Q: The target is a cupin domain-containing protein from a Euryarchaeota archaeon.

Target sequence: MGAIVRNLPEEPWEKGIGPGIVDKKIMGPNDSNFMLMGLAKMEPGVKSPPHRHRYTQVFYFVDGKGQVVVDGEKHEVGPGSVVRFVHAEEHTVINPGPGPLTLIEVRVLPRGQTVWE

Starting antibody Fv, heavy chain (HC) and light chain (LC), each numbered sequentially: VH: QVQLVQSGAEVKKPGASVKLSCKASGYTFTEYSMHWVRQAPGQSLEWLGWIDPENGKTQYSQKFQDRVTITRDTSARTSYMELSSLRSGDTAVYFCARGDTGSPTSYFDYWGKGTLVTVSS VL: DIQMTQSPDSLAVSLGERATINCKSSQSLLHLWYLINLLAWYQQKPGQPPKVLIYWASSRYSGVPDRFSASGSGTDFTLTISSLQAADVAVYYCHQSLKSPLTFGQGTKVEIK

Computed backbone of the complex, before any changes:
């Protein structure tokens, strides 16, 4: 069997990194040494803790409207919006509501790196 | 305003048990983990365990696993910690602390003021 | 168990000068899913509970003055107070939350010289 087919809406949400945040793993730590991928959902009124990191991270917004603050600059996001972090930008994601904000999150090792740090 | 209000000081004899309470307010009780941490006089902080208030699941430090029980009452927004078979080395201030996630691996953003438990014969 | 070792045990610094506290863990603190280091720093004054300063190794908690900063990854972490004030006299603890049992460093007492 070469392919694995999953229907994420049929799978339960798991508790995410913070209150009001849940996720589902698409590519977990045991699936690849180079990337992680998940589907995240943020409840209305939730703000992710501001932070920064050296690895590359990409958000692809699937549903809802929200805001991403990047190095203090606010950007409106919605379905089809893409945000890419490559230079350790400080960032936070804000869901002002009224509905959930859903995004795909990808984390990748930069070219030529073998450790996430 | 997040508050964690802890029960009053206790004086116990060796071999007794103590049950401490921590009442939460100002947030959705079931969305955050509750941890219990103690500090003996002049010493560092020592983690006892945590509870997920949503489902009542607990995890204890192996050092205390035979003697500690953490519970909660969701309608009262209160967590309880019971420590049995007390000995003089259990004299400490016992804190409750809120984790900022539903995971036992979170940091503690709000703490109760602590409850002094003194164990002496 | 993950051991947390702070250095120095105590530190005397003149008002307005830089204070640097180191913390070393016996294992990497990197969470393999969220890719964050599960290391926090707490300040504790006599008779008070601890108060979080830093989460995820380098992120300042809300309301913490910007003279507090922190860095590090893996096993080596640093808390810096860029310009010590009288209100910063306290004991500082690092804390790992990656693996049970959750563990704290032994503490670093910061005093005014």
């Amino acid at each position: 069997m070469g392919a694995i087919v999953r229907n994420l809406p049929e799978e339960p949400w798991e508790k995410g990194i913070g209150p009001g945040i849940v996720d589902k793993k698409i590519m977990g730590p045991n699936d690849s040494n180079f990337m992680l991928m998940g589907l995240a959902k943020m409840e209305p009124g939730v703000k992710s803790p501001p932070h920064r990191h050296r690895y590359t991270q990409v958000f692809y917004f699937v549903d809802g409207k929200g805001q991403v603050v990047v190095d203090g600059e606010k950007h409106e996001v919605g379905p089809g919006s893409v945000v890419r972090f490559v230079h350790a930008e400080e960032h936070t994601v804000i869901n002002p509501g009224p509905g959930p904000l859903t995004l795909i999150e990808v984390r990748v090792l930069p070219r030529g790196q073998t450790v996430w740090e | 305003q997040v508050q964690l209000v802890q029960s009053g000081a206790e004086v116990k004899k060796p071999g007794a048990s103590v049950k401490l309470s921590c009442k939460a307010s100002g947030y959705t009780f079931t969305e955050y983990s509750m941890h219990w941490v103690r500090q003996a006089p002049g010493q560092s902080l020592e983690w006892l365990g945590w509870i997920d208030p949503e489902n009542g699941k607990t995890q204890y430090s192996q050092k205390f696993q035979d003697r500690v029980t953490i519970t909660r009452d969701t309608s009262a927004r209160t967590s309880y910690m019971e420590l049995s078979s007390l000995r003089s080395g259990d004299t400490a201030v016992y804190f409750c602390a809120r984790g900022d996630t539903g995971s036992p691996t979170s940091y503690f953003d709000y703490w109760g003021k602590g409850t002094l438990v003194t164990v002496s014969s | 168990d993950i051991q947390m070792t702070q250095s120095p045990d105590s530190l005397a610094v003149s008002l307005g000068e830089r204070a640097t506290i180191n913390c070393k863990s016996s294992q990497s603190l990197l969470h393999l899913w969220y890719l964050i280091n599960l290391l926090a720093w707490y300040q504790q004054k006599p008779g008070q509970p601890p108060k979080v300063l830093i989460y995820w190794a380098s992120s300042r908690y809300s309301g913490v003055p910007d003279r507090f900063s922190a860095s590090g990854s893996g096993t080596d972490f640093t808390l810096t107070i860029s310009s010590l004030q009288a209100a910063d006299v306290a004991v500082y603890y690092c804390h790992q939350s990656l693996k049970s049992p959750l563990t704290f460093g032994q503490g670093t007492k910061v005093e005014i010289k």

A: Every structure and outcome here reflects a computed prediction of the interface, not a laboratory measurement.

Q: What does LC Y34T do?

A: It is predicted to be severely damaging. The tyrosine lies against target loop residues G16 and I17 and hydrogen-bonds to target D23 and the I17 backbone. With threonine, no reliable binding arrangement emerges, perhaps because it is too short to span those partners. The starting design stays.

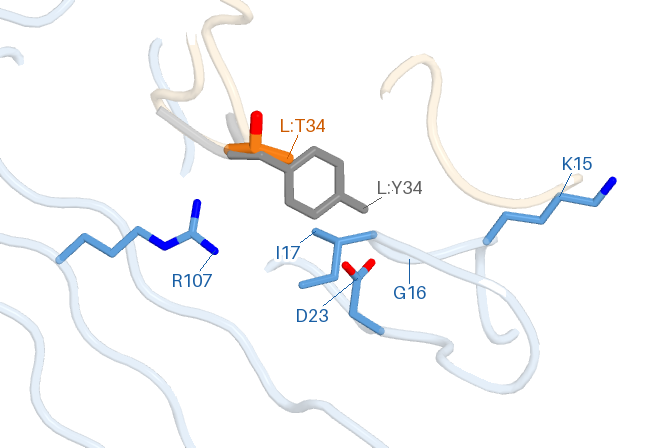
LC Y34T near target G16, I17 and D23, with the old side chain gray, the new one orange and target residues blue. Here and below, any dashes link polar atoms that lie close in one sampled model; a bond that most other predictions lack is treated as absent in the text.

Q: What about LC Y34I/Y55F?

A: Predicted affinity is lower, so neither is kept. Isoleucine retains only the contact with target I17. LC F55 still rests on target P49 but lacks the hydroxyl that bonded to the target's P50 backbone. Either loss could matter.

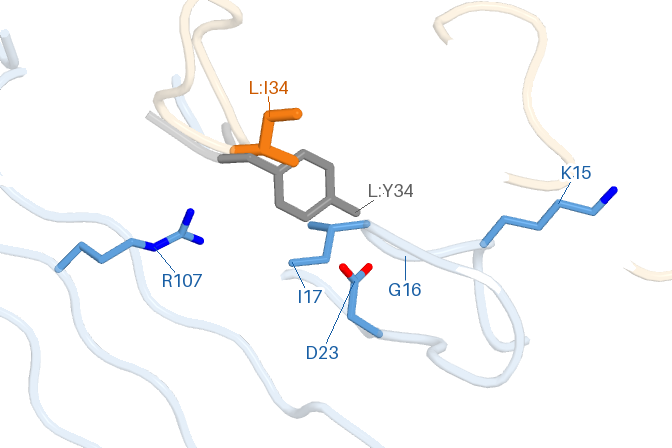
LC Y34I with target K15, G16, I17 and D23.

Q: And HC T101V, in CDR-H3?

A: This is predicted to bind worse and is dropped. Threonine sits against target G18, while valine makes no consistent contact. Their shapes are similar, so a wholly nonpolar branched side chain may suit this spot poorly.

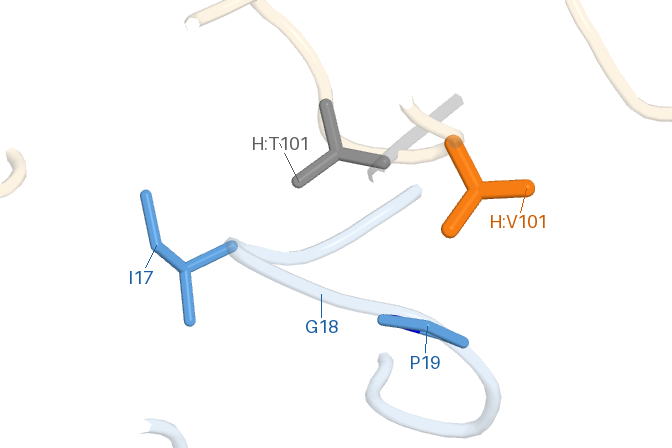
HC T101V beside target I17, G18 and P19.

Q: How does HC D100N/T105Y fare in the same loop?

A: Predicted binding is improved, making this the best design so far. The contacts offer little explanation. HC D100 grazes target P19, the uncharged asparagine grazes target I17, G18 and P19, and HC position 105 has no lasting contact either way. LC S73 gains a hydrogen bond to target E117, but that also appears with LC Y34I/Y55F.

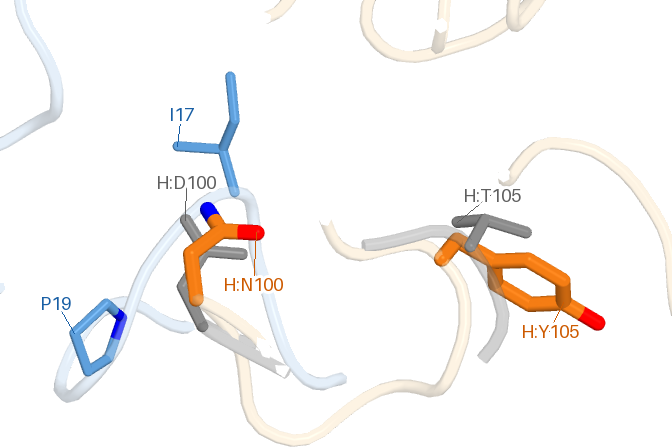
HC D100N/T105Y with target I17 and P19.

Q: On that background, what does LC Y34I do alone?

A: It is expected to be a weaker binder, so tyrosine stays. Isoleucine keeps target I17 and gains a backbone hydrogen bond to target R107, but loses target G16 and the bonds to target D23 and the K15 backbone. Nonpolar bulk apparently cannot substitute for a long ring tipped with a hydroxyl.

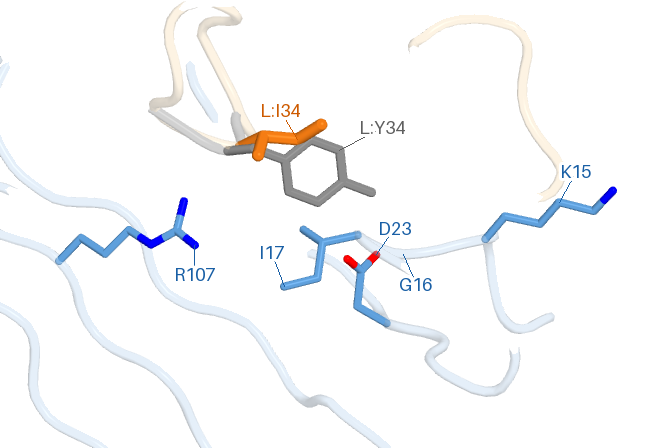
LC Y34I among target K15, I17, D23 and R107.

Q: What happens with HC E31F, in CDR-H1?

A: Predicted affinity is much higher, and this becomes the best design so far. Glutamate only skims target P19 and G20, whereas phenylalanine packs against both and reaches target E43 and V46. The ring probably covers a largely nonpolar patch, and removing a negative charge near target E43 may help. HC S103 also comes to rest on target K15.

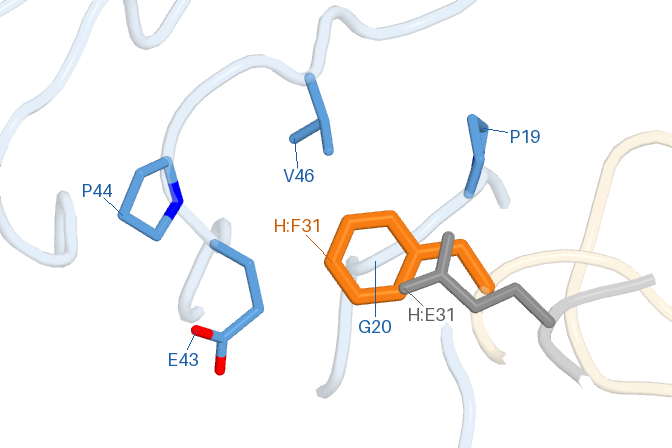
HC E31F with target P19, G20, E43 and V46.

Q: What about HC G102Q with LC W33M?

A: Predicted binding is essentially unchanged, and the pair is not adopted. Tryptophan hydrogen-bonds to target D23 and fills a site formed by target K25, G28, P29 and L36 to G38. Methionine keeps only target K25, L36 and a backbone bond to R107. Glutamine packs on target K15, which glycine hardly reaches, so a gain may offset a loss.

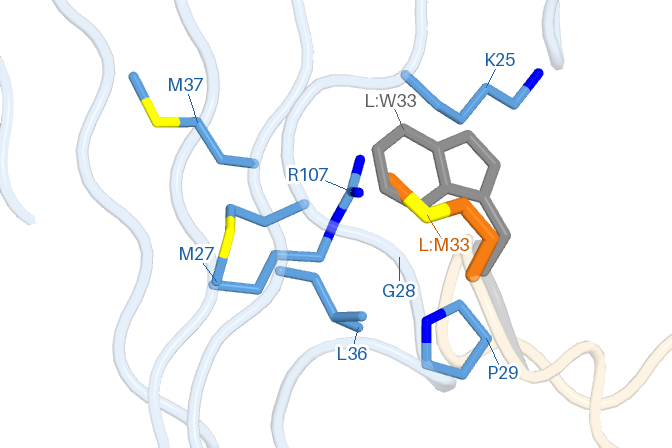
LC W33M with target K25, P29, L36 and R107.

Q: And HC Y32L/S103Y?

A: The pair is predicted to bind far worse and is discarded. Leucine still touches target P19, as tyrosine does, but neighboring HC F31 loses that proline. HC Y103 keeps serine's contact with target K15 and adds packing and a hydrogen bond at target G16. Extra contacts evidently guarantee nothing, and either replacement could be responsible.

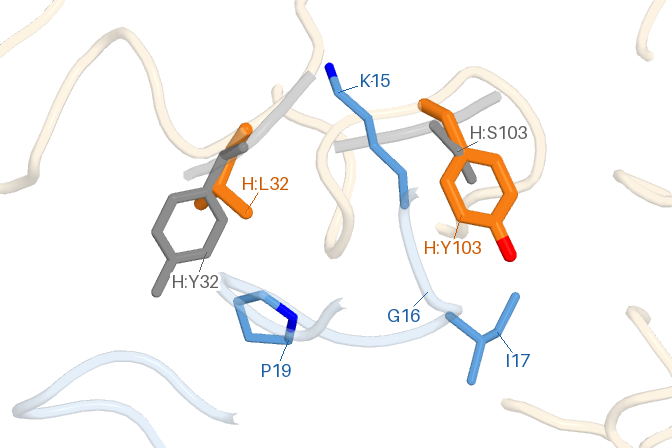
HC Y32L/S103Y with target K15, G16 and P19.

Q: How does HC F31Y/T101G compare?

A: It is predicted to be tolerated, without displacing the best design so far. Tyrosine covers the same target patch as phenylalanine, suggesting that the ring is what counts. Glycine gives up threonine's packing on target I17 and G18 at no apparent net cost.

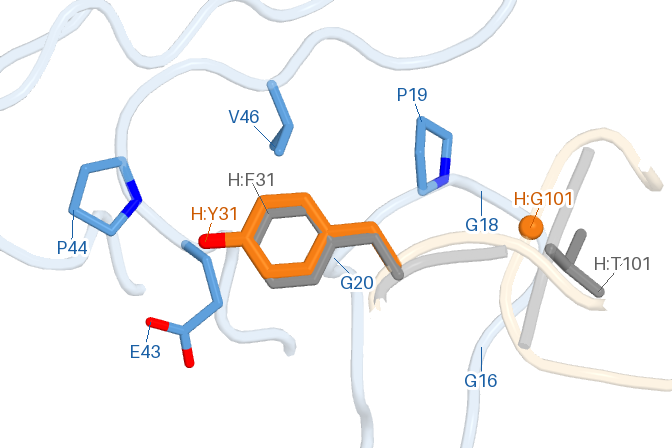
HC F31Y/T101G near target G18, P19, E43 and V46.

Q: What does LC W33E/I36G do?

A: Predicted binding is sharply reduced, with no dependable pose, so both are rejected. Glutamate would put a charge in tryptophan's largely nonpolar site, near acidic target D23. Glycine removes the side chain resting on target I17 and may loosen the binder's backbone. This step cannot separate those possibilities.

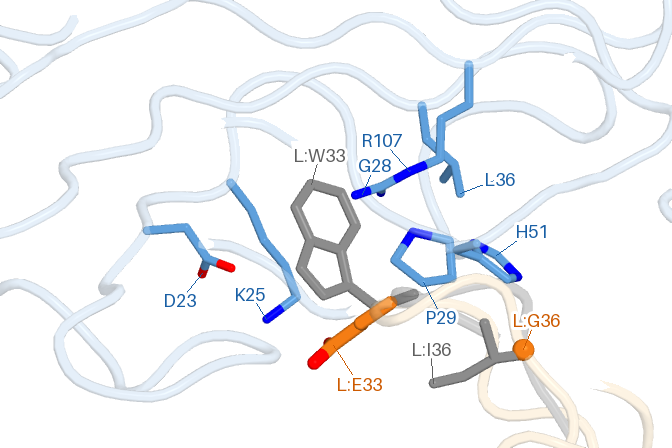
LC W33E/I36G laid onto the earlier design's pose, with target D23, K25, P29 and L36.

Q: What about HC T101G/S103G?

A: Predicted affinity is about the same, and neither is carried forward. Packing on target I17 and G18 from HC position 101, and on target K15 from HC position 103, dwindles to glancing contact. These side chains seem to contribute little.

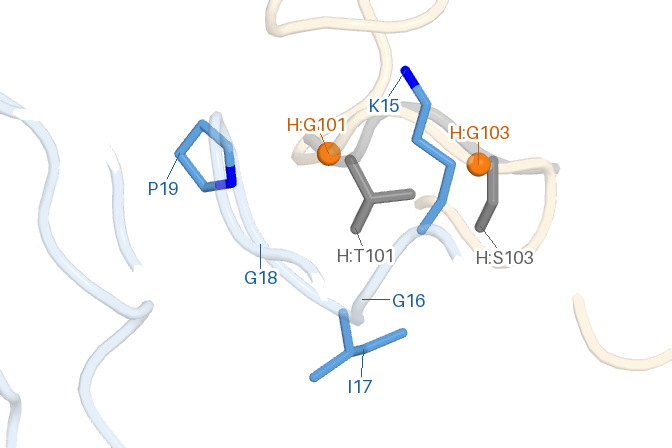
HC T101G/S103G along target K15 to P19.

Q: And HC T101S/G102T?

A: These are predicted to be tolerated, leaving the best design so far in place. Serine preserves the packing on target I17 and G18, and the new threonine settles on target K15. Hydrogen bonds appear from HC F31 and S103 to the backbones of target G20 and G16, respectively, without evident benefit.

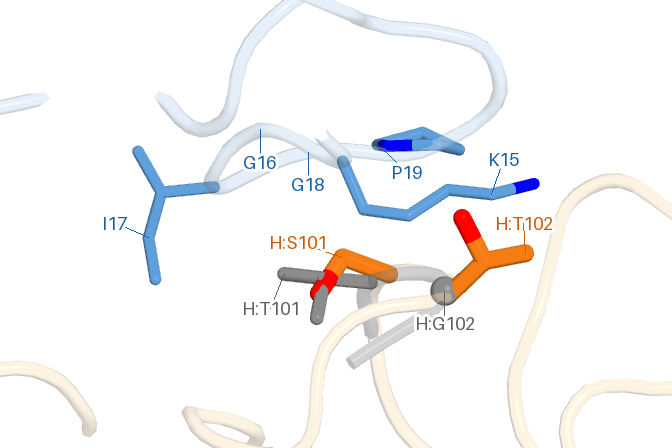
HC T101S/G102T with target K15, I17 and G18.

Q: What comes of HC Y32L with LC Y34M?

A: This is expected to be a much weaker binder and is set aside. Leucine again touches target P19. Methionine keeps target I17 but loses G16 and the bond to the K15 backbone, consistent with a need for tyrosine. Both steps containing HC Y32L fare very poorly, which casts suspicion on it, though it is never changed alone.

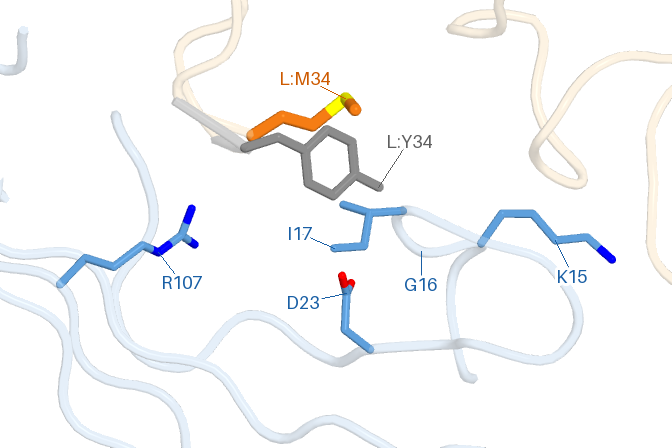
LC Y34M with target K15, G16, I17 and D23.

Q: How about HC F31W/T101S?

A: Predicted binding is effectively unchanged, so the pair is not kept. Tryptophan covers target P19, G20, E43 and V46 just as phenylalanine does, and serine holds threonine's contacts. HC N100 gains a hydrogen bond to the target's I17 backbone. The larger ring seems to add nothing.

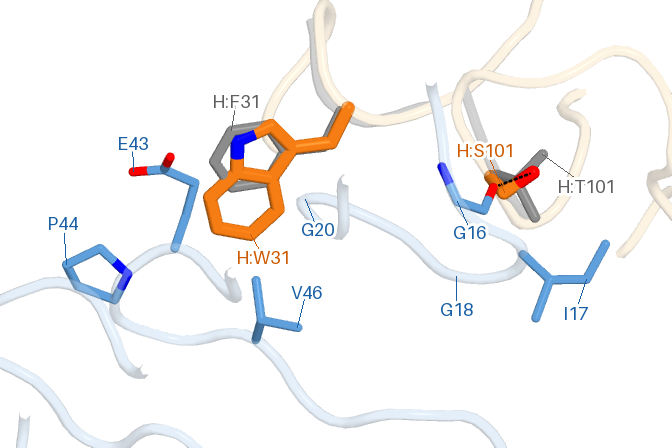
HC F31W/T101S near target I17, G18, E43 and V46.

Q: What does HC T101S with LC W33Y do?

A: It is predicted to be advantageous and becomes the best design so far. Tyrosine gives up tryptophan's bond to target D23 but keeps the packing on target K25, P29, L36 and M37, and hydrogen-bonds to the backbone of target M37 and G38. A hydroxyl that satisfies backbone groups is a plausible gain. Serine again preserves threonine's contacts and appears in two neutral pairs, which points toward LC W33Y without isolating it.

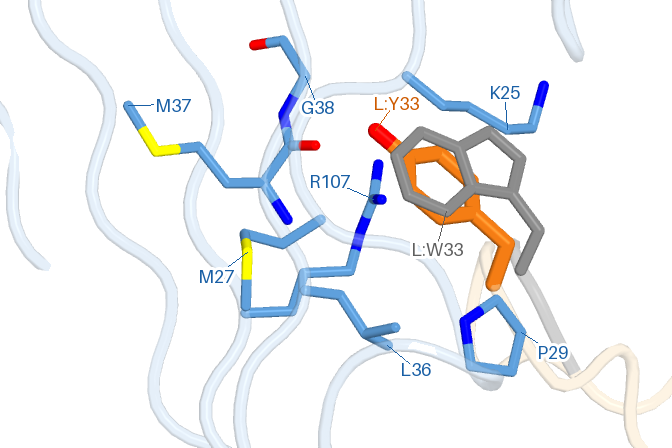
LC W33Y with target K25, P29, L36, M37 and G38.

Q: Which design is best overall, and what does this target want?

A: The best carries HC E31F/D100N/T101S/T105Y and LC W33Y. It is predicted to bind far better than the start, with a confidently modelled interface.

Final sequence: VH: QVQLVQSGAEVKKPGASVKLSCKASGYTFTFYSMHWVRQAPGQSLEWLGWIDPENGKTQYSQKFQDRVTITRDTSARTSYMELSSLRSGDTAVYFCARGNSGSPYSYFDYWGKGTLVTVSS VL: DIQMTQSPDSLAVSLGERATINCKSSQSLLHLYYLINLLAWYQQKPGQPPKVLIYWASSRYSGVPDRFSASGSGTDFTLTISSLQAADVAVYYCHQSLKSPLTFGQGTKVEIK

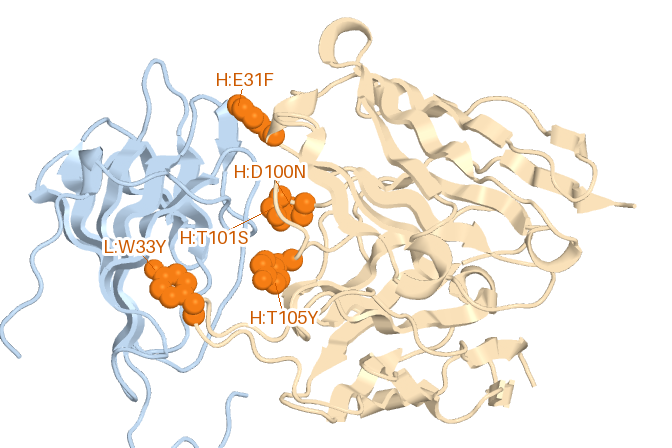
The whole final complex, with the target pale blue, the binder pale orange and side chains that differ from the start as orange spheres.

The predictions favor an aromatic ring at HC 31 over target G20, E43 and V46, with phenylalanine, tyrosine and tryptophan all appearing suitable. They favor tyrosine at LC 33, reaching the target's M37 and G38 backbone, and at LC 34, bridging target I17 and D23. HC 101 appears to accept threonine, serine or glycine. HC N100 and Y105 are supported only as a pair.

The modelled interface also rests on HC Y32 against target P19, LC I36 against target I17, and LC Y55 against target P49 and P50. Never varied are the salt bridges from HC D52 and E54 to target K15, and the nonpolar packing of LC L35 on target L36 and W116 and of LC W56 on target I17, P49 and H51.

The predictions argue against threonine or aliphatic side chains at LC 34, valine at HC 101, glutamate at HC 31, the pairs containing HC Y32L, and LC W33E/I36G.